The target was the laminin G-like domain of sex hormone-binding globulin from Phodopus sungorus.

Target sequence: GLFFPQGTHAEFSLQDIPQPRTDPWSFSLELGLKLVDGSGCLLALGTRTNSSWLSLHLQDQKVVLSSGVEPKLVLALDMGLPLQLKLDILKVVLSQGPKTEVLGASASRLAALRTLWSHPQGLLSLGALAGDNSSASFCLSDLWVQGQRLDIDQALNRSQNIWTHSC

Starting minibinder sequence: SEERREAELLARLIKQVIRNFREQVDSPDLDDEFLEYAADFLARDLRELARMVGSDNPKVRRLRAALRRLREAIRRRIAQ

The predicted pose of the binder on its target:
């Protein structure tokens, strides 16, 4: 996996990432995390000029899912288990193994996510966002979107001090 | 019981999502096809709830009425 020191980032164009399923509509991702410290952005979906329609933030060994409106989902991290995010028409689920947080889906959040893959500048961003004071550092061992493992080495605009060695 | 807890969660989610879609049914960010799809999806979830707790359960009846009102709002939007 790749270690992200404080203040580092990487991006994927959404054109290179599987779209949400359309029948039934759903979106899912899974992250393997280790060595989490500090607070700051972990993952965001959006554009460069609008930082996220959906974001996962690290906060003192918790992960917080936000879409810019209340309520938020909060889950205490367990480093031994993958972190999963799943969305469909009914619900947003953030989980690690048996630990699960659930919220009813927002029409505006779903609409934003549906259109994002059509946006020419749509991004999945990892790590620190521009203008944010982030103290977060972490090892990312795996990233899966729609059941497809992403090659983190193919990320764009990657900070040079992200380690390519195993954590 | 596990089944009762699952039914209570499902009912809460259906109620919340119907409300969310109703509040935004006229938003230009939503398209007509997506709204109709979402209503059909929620109808499936409501049928599952009815299977779990009975079709005559007061929660099921109230959610059916709420879904009917959402479908009516969608139809009005489409007719414009």
């Amino acid at each position: 996996g790749l270690f992200f020191p404080q203040g580092t980032h990487a991006e994927f164009s959404l054109q290179d990432i599987p779209q949400p399923r359309t029948d039934p509509w759903s979106f899912s991702l899974e992250l393997g995390l280790k060595l989490v410290d500090g607070s700051g952005c972990l993952l965001a979906l959006g554009t460069r000029t609008n930082s996220s329609w959906l974001s996962l933030h690290l906060q003192d060994q918790k992960v917080v899912l936000s879409s810019g409106v209340e309520p938020k989902l909060v889950l205490a991290l367990d480093m031994g288990l993958p972190l999963q995010l799943k969305l469909d028409i009914l619900k947003v689920v953030l989980s690690q193994g048996p630990k699960t947080e659930v919220l009813g889906a927002s029409a505006s959040r779903l609409a934003a996510l549906r259109t994002l893959w059509s946006h020419p500048q749509g991004l999945l961003s990892l790590g620190a966002l521009a203008g944010d004071n982030s103290s977060a550092s972490f090892c990312l061992s795996d990233l899966w979107v729609q059941g497809q493992r992403l090659d983190i080495d193919q990320a764009l605009n990657r900070s040079q001090n992200i380690w390519t060695h195993s954590c | 019981s596990e089944e009762r807890r699952e039914a209570e969660l499902l009912a809460r989610l259906i109620k919340q999502v119907i409300r969310n879609f109703r509040e935004q049914v006229d938003s230009p960010d939503l398209d007509d096809e997506f709204l109709e799809y979402a209503a059909d999806f929620l109808a499936r979830d409501l049928r599952e709830l009815a299977r779990m707790v009975g079709s005559d359960n007061p929660k099921v009846r109230r959610l059916r009425a709420a879904l009917r009102r959402l479908r009516e709002a969608i139809r009005r939007r489409i007719a414009q």

All structures were computed models, and all binding outcomes were predictions drawn from them rather than measurements.

## Candidate 1: Val17Trp

Val17, in the binder's first helix, rested against target Leu90 and Gly104. Of the parent sequence and the Val17Trp variant, the better predicted binder was the parent, by a wide margin. The variant could not be placed reliably on the target, probably because the indole ring was too large for the space valine had occupied.

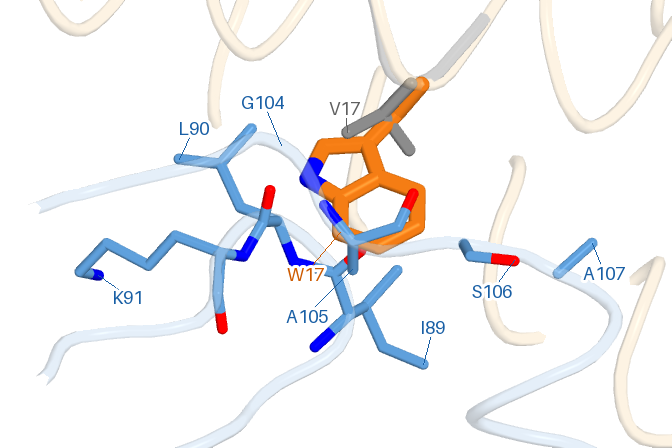
Val17Trp overlaid on the parent's pose near target Leu90 and Gly104, with the old side chain gray, the new one orange and target residues blue. Here and below, any dashes link polar atoms that lie close in one sampled model; some don't hold up in repeat predictions, and the text doesn't count them.

## Candidate 2: Phe34Leu

Phe34, in the binder's second helix, touched target Ile89, Leu110 and Arg114. Modeled binding for Phe34Leu was far weaker than for the parent sequence. Leucine reached only Ile89, and binder Tyr37 lost its hydrogen bond to the backbone of target Trp25. A smaller hydrophobic side chain apparently could not span this patch.

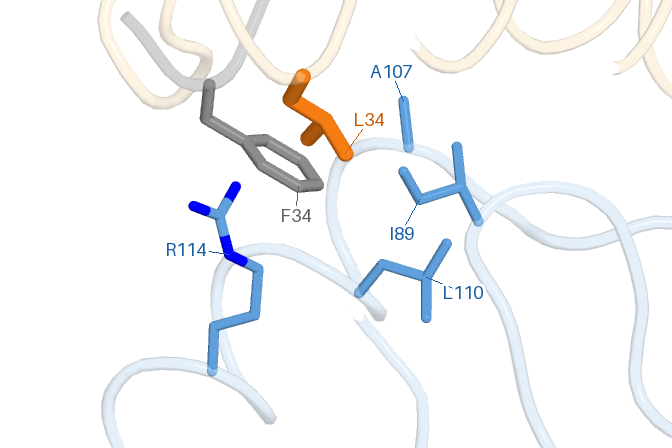
Phe34Leu beside target Ile89, Leu110 and Arg114.

## Candidate 3: Phe21Trp

The ring of Phe21, in the binder's first helix, lay against target Ala107 and Leu110. Introducing Phe21Trp was expected to weaken binding. Tryptophan kept the contact with Ala107 but lost Leu110, suggesting that the larger ring fitted less well against this target helix.

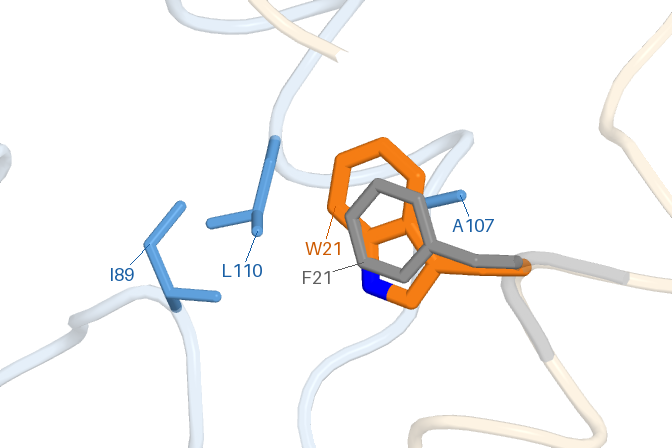
Phe21Trp beside target Ile89, Ala107 and Leu110.

## Candidate 4: Phe21Leu

Phe21Leu exchanged the same binder ring, with its contacts to target Ala107 and Leu110, for a smaller branched side chain. The substitution was predicted to be a large setback. No dependable model of the complex emerged. Together with the tryptophan result, this suggested that the site selected for size and shape as well as hydrophobicity.

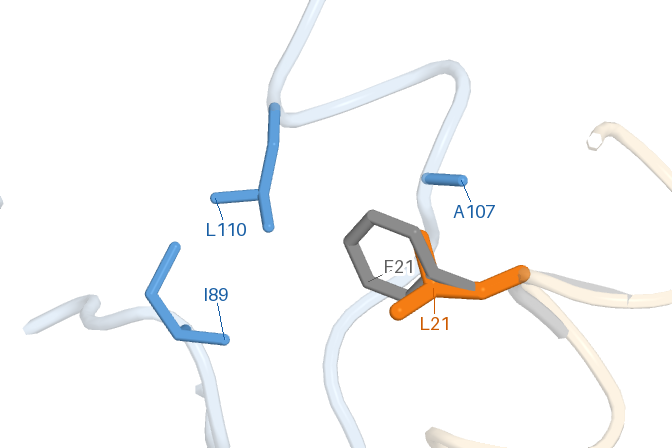
Phe21Leu overlaid on the parent's pose near target Ile89, Ala107 and Leu110.

## Candidate 5: Phe41Tyr

Phe41, in the binder's second helix, leaned on target Ile89, and Phe41Tyr added a hydroxyl to its ring. Of the two sequences, the better predicted binder was the variant, which became the parent sequence.

Tyrosine retained Ile89 while also touching and hydrogen bonding to target Asp88. Elsewhere, binder Gln24 gained a hydrogen bond to target Ser108. The likely benefit was that the hydroxyl found a polar partner without costing the ring its hydrophobic contact.

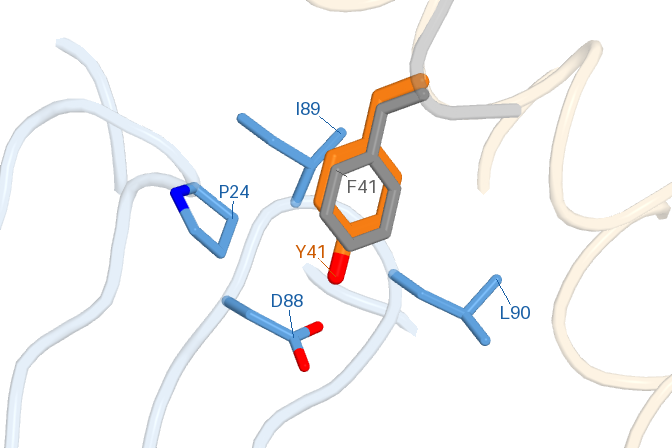
Phe41Tyr beside target Pro24, Asp88, Ile89 and Leu90.

## Candidate 6: Glu33Asp

Glu33, in the binder's second helix, had no lasting contact with the target. Shortening it through Glu33Asp was expected to leave binding about the same, and the parent was kept. Aspartate also stayed clear of the target. Despite small shifts in neighboring contacts, the length of this acidic side chain seemed to matter little.

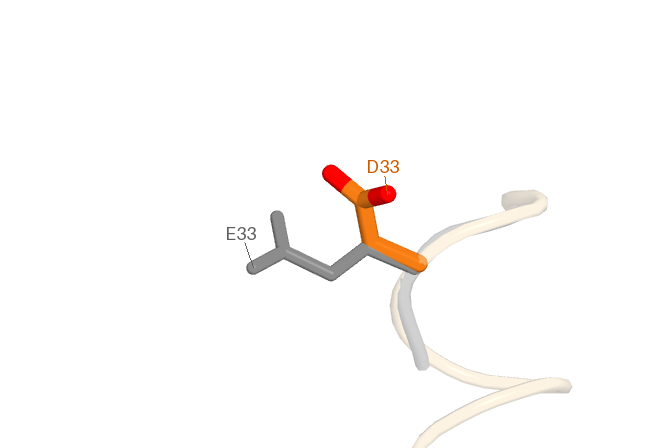
Glu33Asp, with no target residue near enough to be drawn.

## Candidate 7: Asn20Ser

Asn20, in the binder's first helix, formed a hydrogen bond to the backbone of target Ala105. Adding Asn20Ser was predicted to tighten binding, and this variant, which also carried Phe41Tyr, became the parent sequence.

Serine bonded to the backbone of target Ala107 instead. Binder Gln16 and Gln24 lost their hydrogen bonds to target Gly104 and Ser108, respectively, and binder Leu13 lost contact with target Leu103. The contacts alone therefore did not explain the gain, although a shorter polar side chain may have fitted more easily where the target's loop entered a helix.

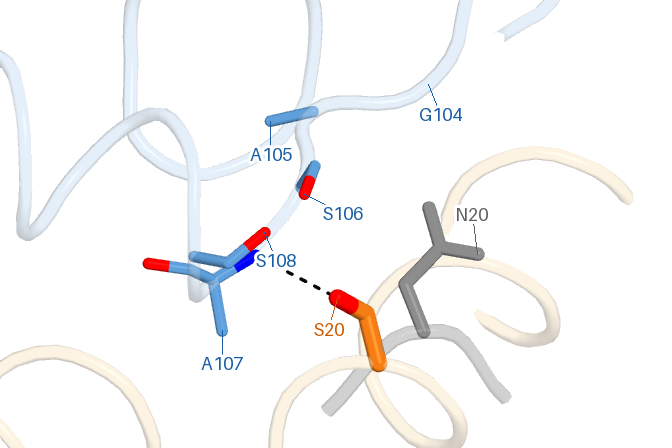
Asn20Ser beside the target stretch from Gly104 to Ser108.

## Candidate 8: Phe34Tyr

Binder Phe34 now sat among target Trp25, Ile89, Leu110 and Arg114. Phe34Tyr was computed to be a major setback. Modeling produced no convincing bound arrangement. The hydroxyl that had found a partner at binder position 41 may here have been crowded into largely nonpolar surroundings, giving up water without compensation.

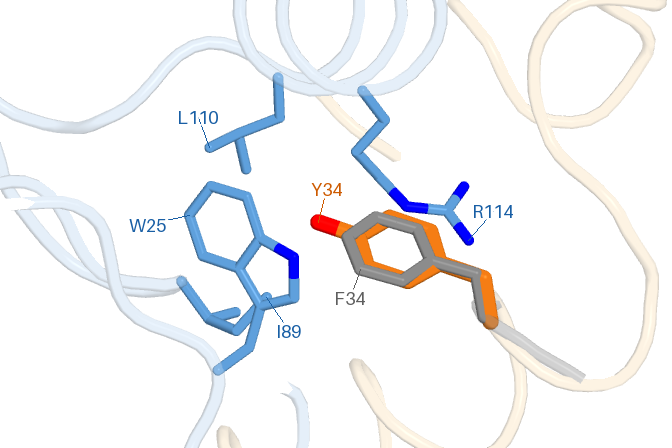
Phe34Tyr overlaid on the parent's pose near target Trp25, Ile89, Leu110 and Arg114.

## Candidate 9: Tyr37Asn

Tyr37, in the binder's second helix, touched target Trp25 and Ile89 and hydrogen bonded to the Trp25 backbone. Between the parent sequence and Tyr37Asn, the prediction strongly favored the parent. Asparagine made no consistent target contact, and the binder docked differently. Though able to form hydrogen bonds, it probably lacked tyrosine's reach and broad packing surface.

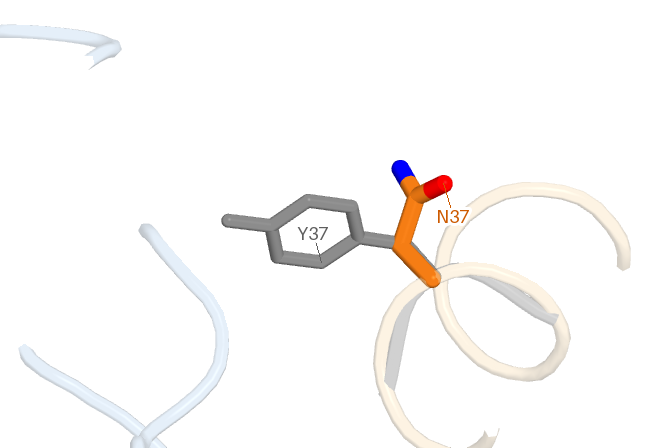
Tyr37Asn with the parent overlaid on the new pose and no target residue near enough to be drawn.

## Candidate 10: Leu13Lys

Leu13, in the binder's first helix, nestled against target Leu90, Lys91 and Val102. Predicted binding strength for Leu13Lys was much lower than for the parent sequence. Lysine still touched Leu90 and Val102 and reached target Gly104, but lost Lys91. A positive charge was probably unwelcome beside hydrophobic residues and another lysine.

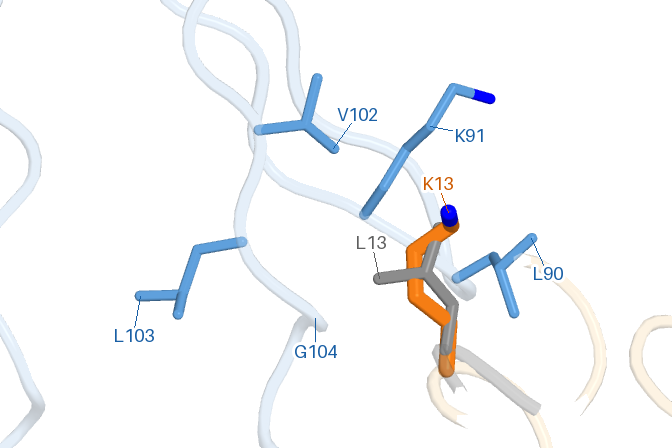
Leu13Lys beside target Leu90, Lys91, Val102 and Gly104.

## Candidate 11: Asp29Asn

Asp29, in the loop joining the binder's first two helices, only grazed target Ala111. Removing its charge through Asp29Asn was expected to make little difference to binding, so the parent stayed. Asparagine brushed target Ala111 and Arg114, contacts that were presumably too marginal to matter.

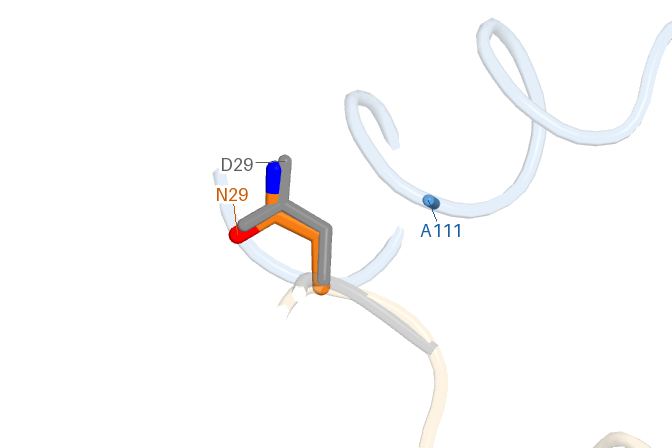
Asp29Asn beside target Ala111.

## Candidate 12: Tyr37Arg

Tyr37Arg put a long, positively charged side chain where the binder's tyrosine had engaged target Trp25 and Ile89. The substitution was predicted to be a setback.

Arginine formed a salt bridge with target Asp23 in place of those contacts. Binder Tyr41 also changed partners, leaving target Asp88 and Ile89 for Asp23 and Pro24. The new charge pair apparently did not repay the loss of aromatic packing on Ile89.

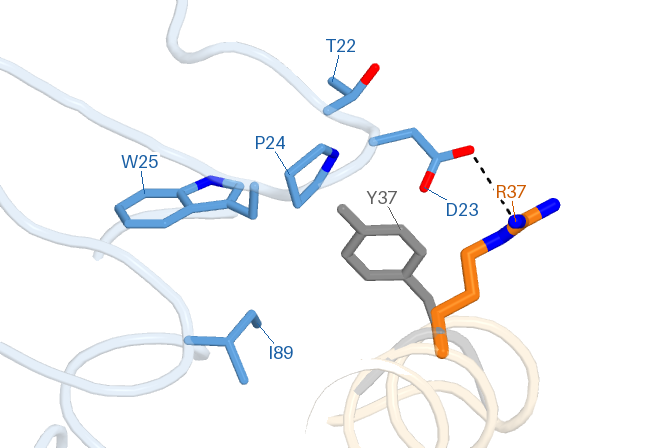
Tyr37Arg beside target Asp23, Pro24, Trp25 and Ile89.

## Candidate 13: Tyr41Asn

Binder Tyr41 lay against target Asp88 and Ile89, with a hydrogen bond to the former. Of the parent sequence and the Tyr41Asn variant, the parent was by far the better modeled binder. The variant adopted another orientation, in which asparagine bonded to the backbone of target Gly104 and Ala105. A ring at this position, whether phenylalanine or tyrosine, probably helped hold the original arrangement.

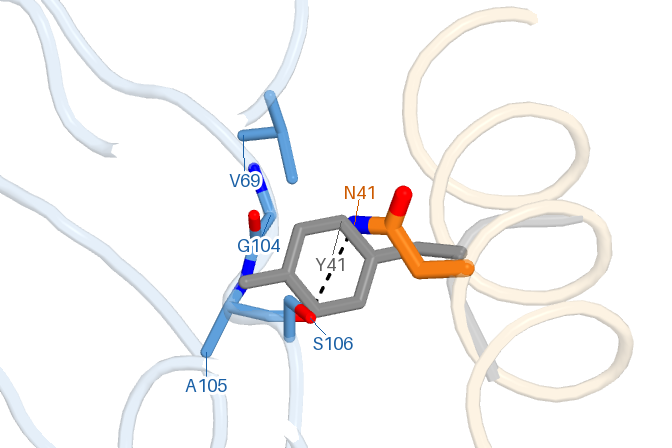
Tyr41Asn with the parent overlaid on the new pose, near target Val69, Gly104, Ala105 and Ser106.

## Candidate 14: Asp45Ser

Asp45, in the binder's second helix, rested on target Leu90. Computed binding strength for Asp45Ser was roughly level with that of the parent sequence, which was retained. Serine scarcely reached Leu90, suggesting that the contact between an acidic side chain and this leucine had contributed little.

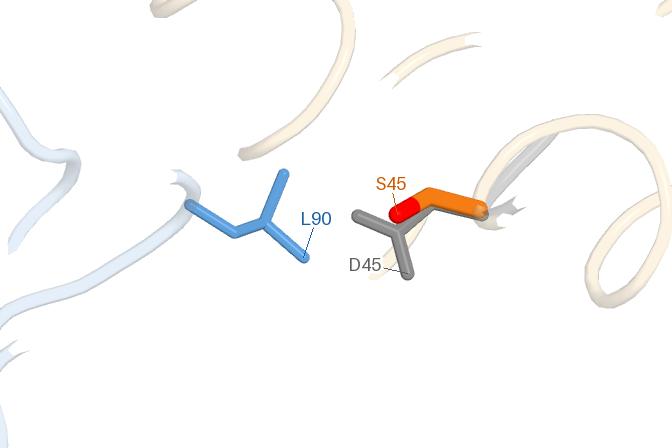
Asp45Ser beside target Leu90.

## Candidate 15: Phe21Leu

Phe21Leu came up again, now in a binder carrying Ser20 and Tyr41, where Phe21 still touched target Ala107 and Leu110. The substitution was expected to make binding much weaker. Once more, the binder had no reliable placement. The gains elsewhere had apparently not reduced its dependence on this ring.

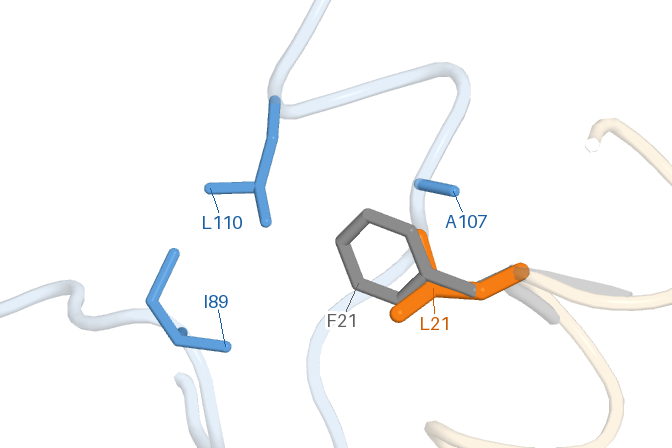
Phe21Leu overlaid on the current parent's pose near target Ile89, Ala107 and Leu110.

## Candidate 16: Leu13His

Leu13His placed a polar ring where the binder's leucine had met target Leu90, Lys91 and Val102. It was a predicted setback. Histidine traded target Lys91 for Gly104, while binder Val17 lost its own contact with Gly104. The ring probably matched the nonpolar surface less well than leucine, though its mostly neutral state may have made it less costly than lysine.

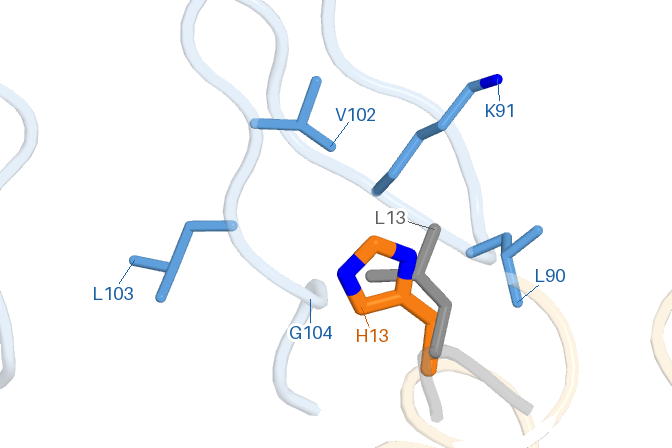
Leu13His beside target Leu90, Lys91, Val102 and Gly104.

## Candidate 17: Arg22Tyr

Arg22, in the binder's first helix, made no persistent contact with the target. Between the parent sequence and Arg22Tyr, neither was clearly the better predicted binder, and the parent was kept. Tyrosine found no partner either, presumably because this position lay off the binding face.

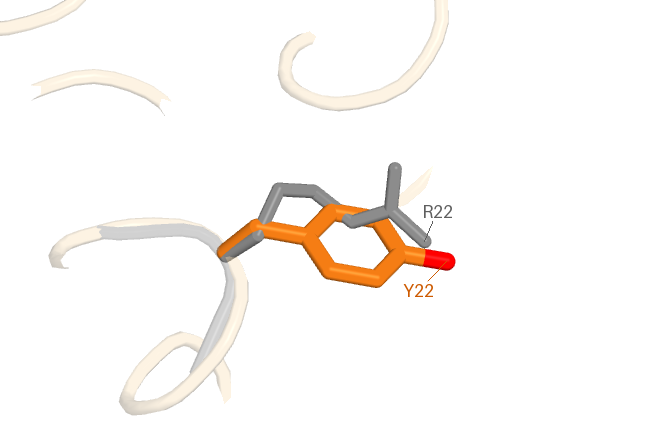
Arg22Tyr, with no target residue near enough to be drawn.

## Candidate 18: Leu13Asp

Leu13Asp introduced a short acidic side chain at the binder's contact with target Leu90, Lys91 and Val102. Predicted binding strength fell far below that of the parent sequence. No trustworthy complex was obtained. Any attraction to target Lys91 was probably outweighed by lost hydrophobic packing and the cost of burying a charge, consistent with the lysine and histidine results.

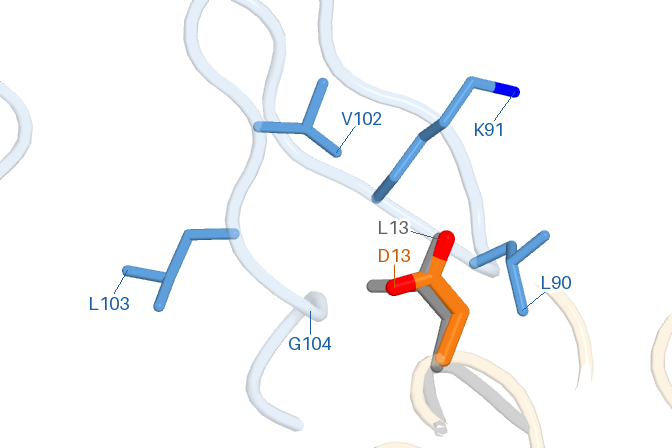
Leu13Asp overlaid on the parent's pose near target Leu90, Lys91 and Val102.

## The resulting design

The best design was Asn20Ser + Phe41Tyr, which was predicted to bind far better than the starting sequence.

Final sequence: SEERREAELLARLIKQVIRSFREQVDSPDLDDEFLEYAADYLARDLRELARMVGSDNPKVRRLRAALRRLREAIRRRIAQ

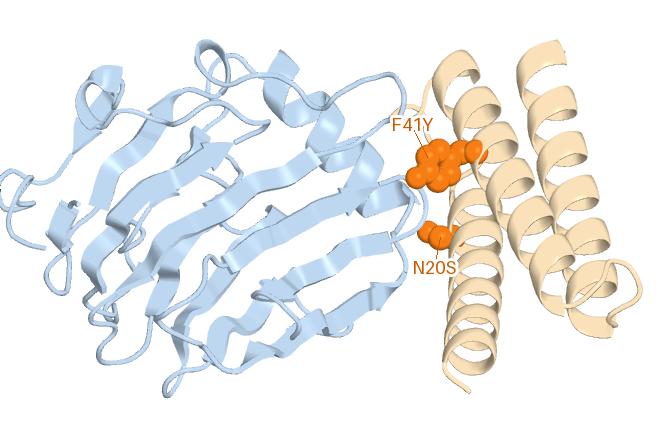
The final complex, with the target pale blue, the binder pale orange and the Asn20Ser + Phe41Tyr side chains as orange spheres.

## What the target wanted

The predictions favored a hydrophobic face, spread over two binder helices, that covered target Ile89, Leu90 and Leu110. In the binder's first helix, this meant leucine at position 13, compact valine rather than tryptophan at 17, and phenylalanine at 21. In the second, phenylalanine at 34 was strongly preferred to both leucine and tyrosine.

Polar groups were favored where they could reach a partner while preserving that packing. Binder Tyr37 and Tyr41 each laid a ring on target Ile89 and formed a hydrogen bond, to the target's Trp25 backbone and Asp88, respectively. At binder position 20, a small serine bonding to the backbone of target Ala107 was preferred to asparagine. The salt bridge from binder Asp31 to target Arg114 appeared in both the starting and final models, but its contribution was untested.

The substitutions tried at binder positions 22, 29, 33 and 45 made little predicted difference. What the models disfavored in the binder was charge or polarity at 13, tryptophan's bulk at 17 or 21, a hydroxyl on the ring at 34, and loss of the aromatic ring at 21, 34, 37 or 41.